Side-chain requirements for a minibinder against the methyltransferase TrmK

The site on TrmK, the tRNA (adenine(22)-N(1))-methyltransferase of Dolosigranulum savutiense, presented a mixed chemical problem. A binder had to cover a helical face where aliphatic side chains lie among charged and amide groups, while also meeting neighbouring strands and glycine-containing loops. All structures and binding outcomes described here were computed, and none was tested experimentally.

Target sequence: MKLSKRLWAVAQYVKKEARVADIGSDHAHLPIWLAREGNLAFAVAGEVVKGPYDNAVDEVKQADLSERIAVRLGDGLDVINRSDQIDTITICGMGGQLISDILQRGIASGRFKQTERLILQPNVGEAQLRAFLTSIHYEIVAEEILEDQEHIYEIIVAEPATEPVQLSIDEQVFGKFLMREKSAIFKKKWQAEHDKLDYILGQLDQARDDVTENVANIKEQQQHIKEMIQS

The starting design was a three-helix minibinder of 77 residues: EDDFVDFLIEKMEKLFKIFRELIEEDGSYRRDFRSLKRRYEEVEDNGDDDDSEDKALELFSEFIDLAFFFERRRRRR

Each step mutated the current lead, the best design up to that point. The first, Phe69Tyr in binder helix 3, was predicted to bind far worse than the starting design. The phenylalanine had rested against target Asn123, His151 and Tyr153, whereas the variant could not be placed reliably. The site may lack room or a hydrogen-bonding partner for the added hydroxyl.

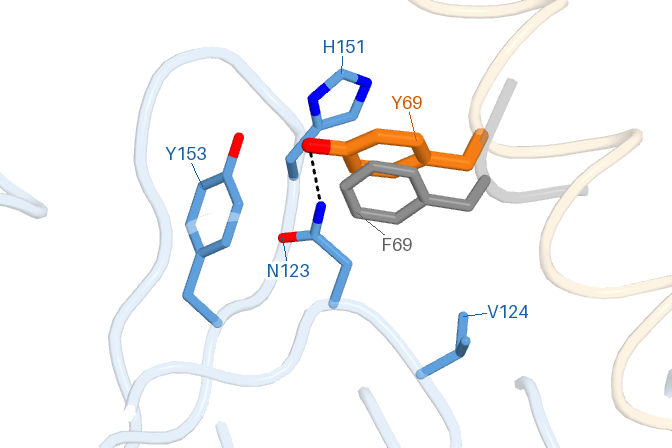
Phe69Tyr is shown with the old side chain in gray, the new one in orange, and target Asn123, Val124, His151 and Tyr153 in blue. Only one of the repeated predictions is pictured each time, with dashes for its possible hydrogen bonds; some don't hold up in repeat predictions, and the text doesn't count them.

Step 2 combined Asp65Tyr and Arg72Asn and scored below the starting design. Binder Asp65, in helix 3, had touched target Val124 and formed a salt bridge with Lys196, despite the nearby Glu193. Binder Arg72, in the following loop, had lain against target His151. Losing the salt bridge was a plausible cost, but the variant's placement was uncertain and the two mutations were not separated.

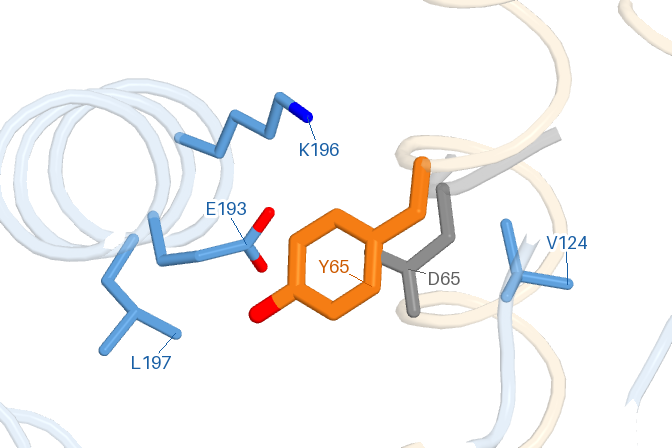
Asp65Tyr is shown with target Val124, Glu193, Lys196 and Leu197.

Leu57Gly, in step 3, was predicted to be deleterious. This helix 3 leucine had contacted target Asn214, and no dependable complex emerged without it. Glycine removes the side chain and favors helices poorly, so either packing or helix stability could have suffered.

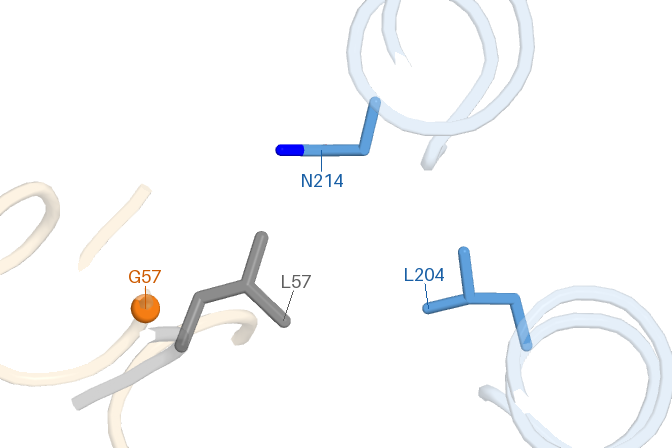
Leu57Gly is shown beside target Leu204 and Asn214.

In step 4, Asp32Glu in helix 2 scored below the starting design. Glutamate kept the hydrogen bond to the backbone of target Gly95 but lost contact with Met94. Binder helix 3 gained contacts, while binder Phe4 lost those with target Ala207 and Val211 and its backbone hydrogen bond to Asp209. The extra methylene may have shifted the whole binder.

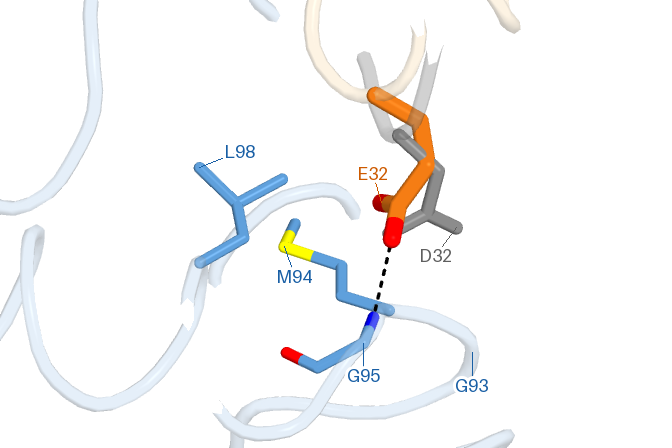
Asp32Glu is shown with target Gly93, Met94, Gly95 and Leu98.

Step 5 introduced Leu66Gln in helix 3, which was predicted to bind better and became the current lead. Both side chains lay against target Val124, so the contacts did not explain the gain.

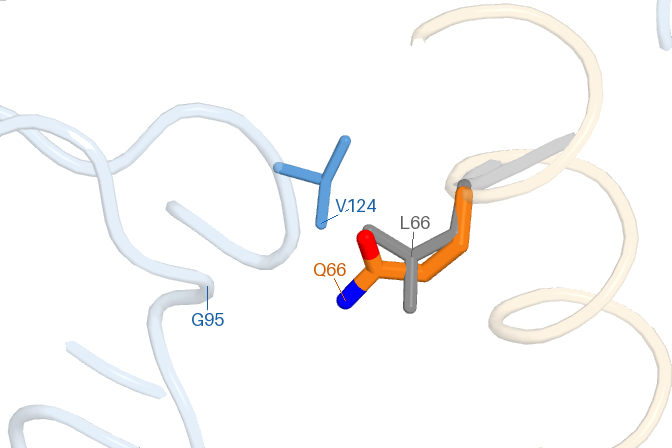
Leu66Gln is shown near target Gly95 and Val124.

Arg72Asp, in step 6, was predicted to be roughly neutral and was not retained. Aspartate only grazed target His151, against which arginine had packed, and binder Phe69 lost a backbone hydrogen bond to that histidine. Tolerance of a charge reversal suggested that the arginine contributed little.

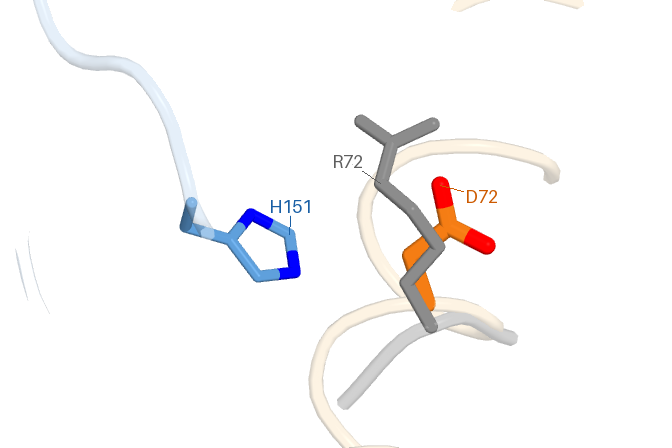
Arg72Asp is shown beside target His151.

Step 7 paired Arg31Val with Asp65Ile and scored far below the current lead. Binder Arg31, in helix 2, had reached target Val48 and Met94, and binder Asp65 had paired with target Lys196. The variant had no well-defined position on the target. Lost reach, the missing salt bridge or the presence of two new β-branched residues in helices could each have contributed.

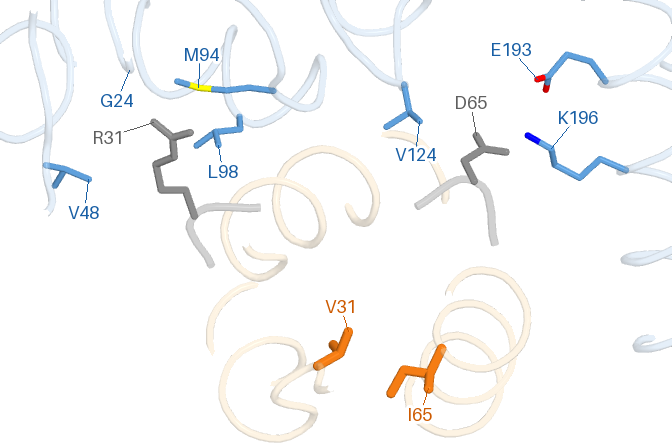
Arg31Val and Asp65Ile are overlaid on the earlier design's pose, with target Val48, Met94, Val124, Glu193 and Lys196.

In step 8, Glu58Asp in helix 3 scored about level with the current lead, which was kept. Glutamate had only brushed target Gln128, and the shorter aspartate made no persistent contact, consistent with a peripheral position.

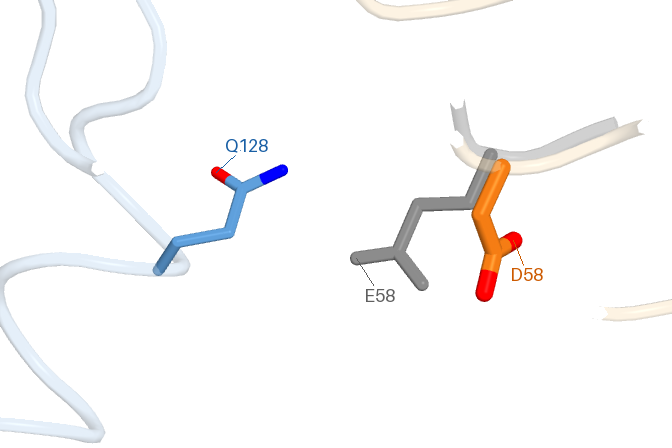
Glu58Asp is shown near target Gln128.

Asp32Ser, in step 9, was predicted to be strongly deleterious. The aspartate had hydrogen-bonded to the backbone of target Gly95, and the serine variant gave no reliable binding geometry. Since glutamate had also fared worse, this target loop appeared to prefer a carboxylate held at the length of aspartate.

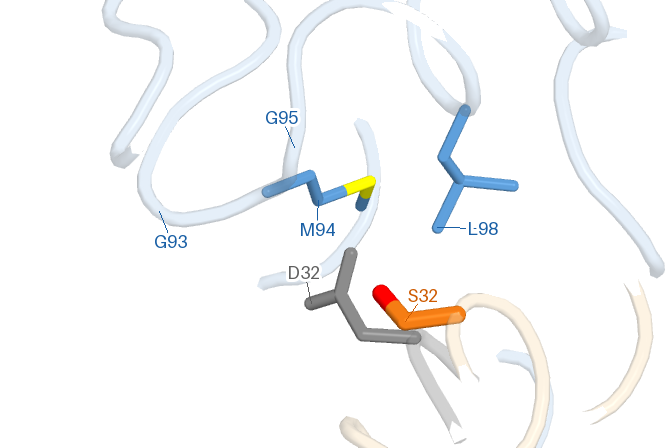
Asp32Ser is shown with target Gly93, Met94, Gly95 and Leu98.

Step 10 made Phe7Leu and Lys11Ile in helix 1, and the variant was predicted to bind far worse. The phenylalanine had covered target Gln203, Gln206 and Ala207, whereas leucine met Leu204 instead. Isoleucine touched target Gln203 but could not reproduce the lysine's hydrogen bonds to Gln203 and Gln206. Binder Phe4 and Leu57 also lost contacts, suggesting a disturbance beyond the mutated pair.

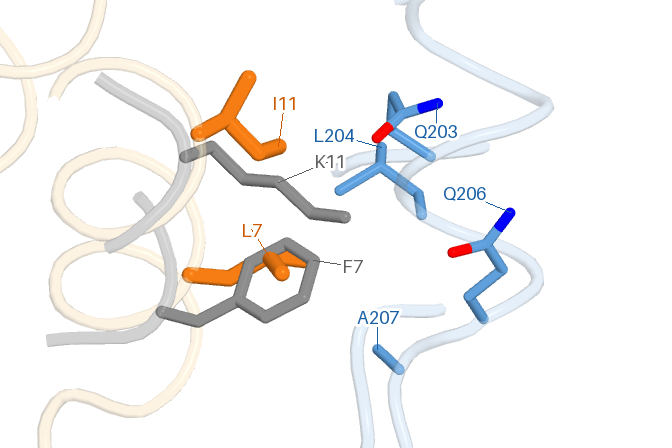
Phe7Leu and Lys11Ile are shown with target Gln203, Leu204, Gln206 and Ala207.

Phe7Met with Phe68Asp, in step 11, scored below the current lead. Methionine contacted target Gln203 and Leu204 but gave up Gln206 and Ala207. In binder helix 3, Phe68 had lain against target Lys196 and Tyr199, while aspartate found no lasting partner, even with that lysine to pair with. Binder Phe4 and Phe69 lost backbone hydrogen bonds, and a new salt bridge from binder Arg31 to target Asp75 did not appear to compensate. Removing either ring could have caused the decline.

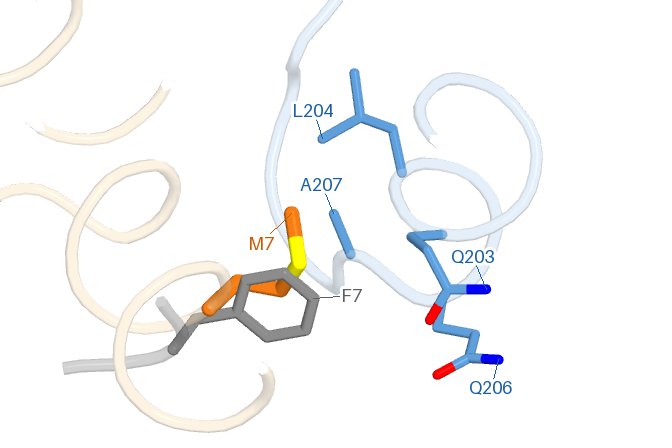
Phe7Met is shown beside target Gln203, Leu204, Gln206 and Ala207.

In step 12, Glu62His in helix 3 scored far below the current lead. The glutamate had made only marginal contact with target Gln97, and the variant could not be positioned with confidence. So slight a contact did not account for so large an effect.

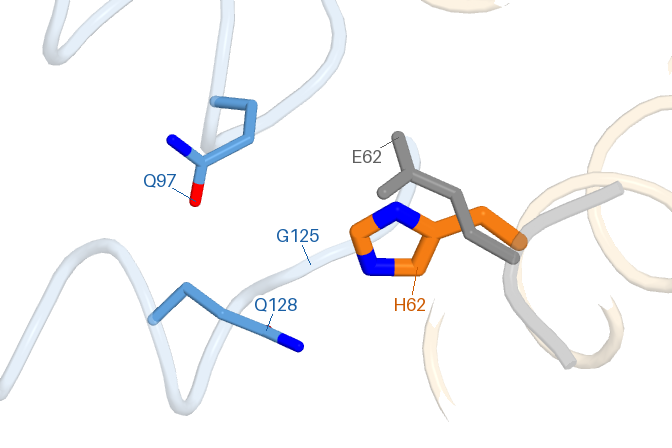
Glu62His is shown with target Gln97, Gly125 and Gln128.

Step 13 made Phe7Leu alone, which was predicted to be deleterious. Leucine kept target Ala207 and gained Leu204 but left Gln203 and Gln206, whose side chains may suit a broad, flat ring. Binder Phe4 lost its backbone hydrogen bond to target Asp209, as it had in both earlier variants lacking Phe7. The decline was smaller than in step 10, implying that Lys11Ile had added a cost there.

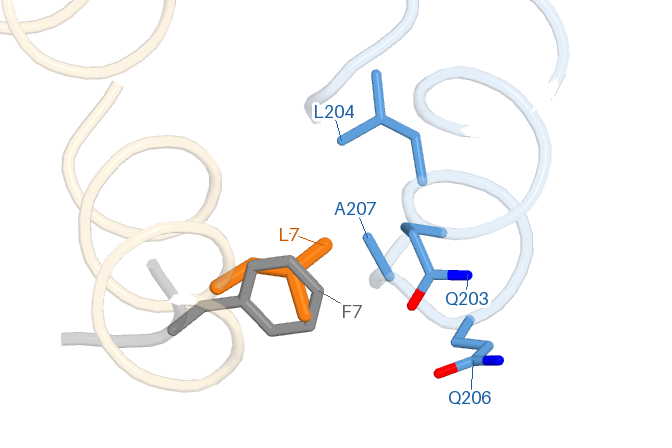
Phe7Leu is shown with target Gln203, Leu204, Gln206 and Ala207.

Leu57Trp, in step 14, was predicted to be beneficial and joined Leu66Gln in the current lead. Where leucine had met the polar target Asn214, tryptophan reached Leu204 and Ile218. Covering these aliphatic side chains probably outweighed the accompanying loss of a salt bridge between binder Arg38 and target Asp101. A preference for nonpolar bulk would also fit the poorer result with glycine.

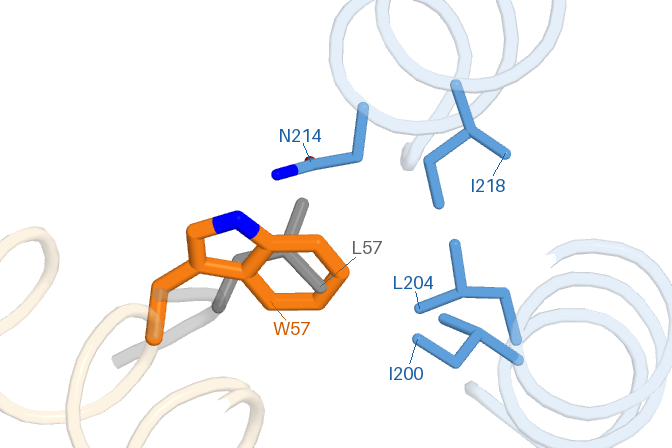
Leu57Trp is shown with target Ile200, Leu204, Asn214 and Ile218.

Step 15 combined Trp57Phe and Arg73Ile and scored above the current lead, so both were carried forward. Phenylalanine retained target Leu204 and Ile218 and added Ile200. In the binder's terminal loop, Arg73 had by then no stable contact, whereas isoleucine settled against target Tyr199. Each mutation added nonpolar packing, and neither could be credited separately.

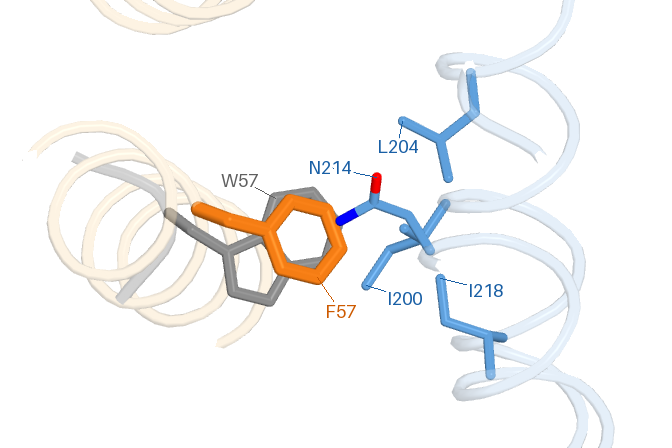
Trp57Phe is shown beside target Ile200, Leu204, Asn214 and Ile218.

In step 16, Asp3Lys with Asp32Glu was predicted to bind worse. Lysine removed a negative charge in binder helix 1 from the vicinity of target Asp209 but formed no consistent contact. Glutamate kept target Gly95 and Leu98 and again lost Met94, while binder Phe4, Arg31 and Phe57 each lost a packing partner. The resemblance to step 4 pointed to Asp32Glu, although the effect of Asp3Lys remained unresolved.

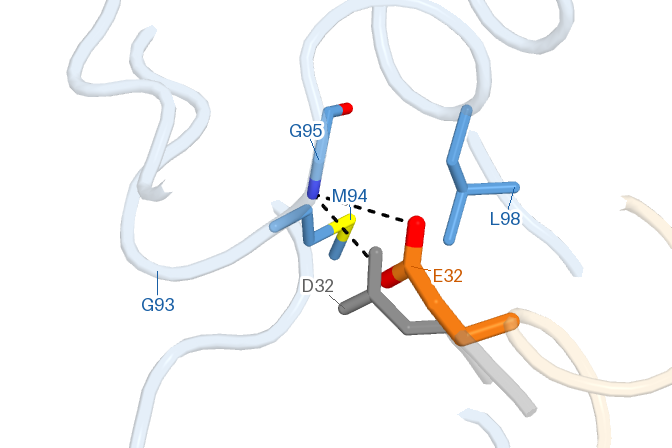
Asp32Glu is shown near target Gly93, Met94, Gly95 and Leu98.

The best design overall came from step 15 and carried Leu57Phe, Leu66Gln and Arg73Ile relative to the start. It was predicted to bind far better than the starting design, with a confidently modelled interface.

Final sequence: EDDFVDFLIEKMEKLFKIFRELIEEDGSYRRDFRSLKRRYEEVEDNGDDDDSEDKAFELFSEFIDQAFFFERIRRRR

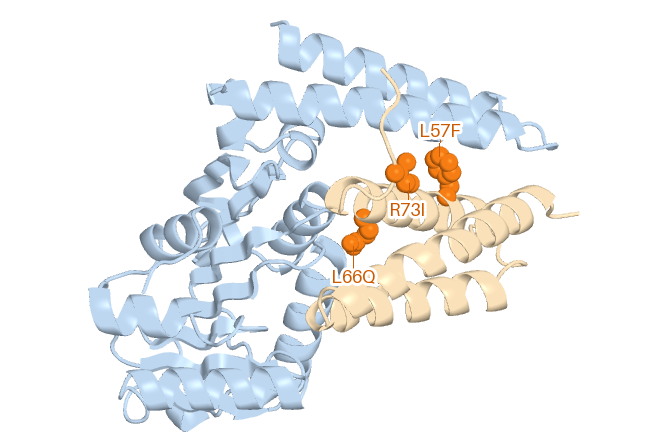
The final complex is shown with the target in pale blue, the binder in pale orange, and the side chains that differ from the start as orange spheres.

Overall, the predictions favored a binder that laid aromatic and aliphatic side chains along the target's helical face. Binder Phe4 sat among target Leu204, Ala207 and Val211, binder Phe7 covered target Gln206 and Ala207, and binder Ile64 and Phe68 lay against target Lys196 and Tyr199. An aromatic ring at binder position 57 was favored for reaching target Leu204 and Ile218, with the best result when phenylalanine there accompanied isoleucine at 73. Binder position 69, beside target His151 and Tyr153, preferred phenylalanine to tyrosine.

Among the binder's polar positions, the predictions favored aspartate at 32 for the backbone of target Gly95, along with glutamine at 66 and glutamate at 62 for reasons the contacts left unclear. Paired mutations gave less direct support to lysine at 11 for the target's glutamines and aspartate at 65 for target Lys196. Binder positions 58 and 72 each tolerated aspartate. The changes to avoid in the binder, on these predictions, were lengthening Asp32 or replacing it with serine, exchanging Phe7 for an aliphatic residue, adding a hydroxyl to Phe69, and placing glycine at 57 or histidine at 62.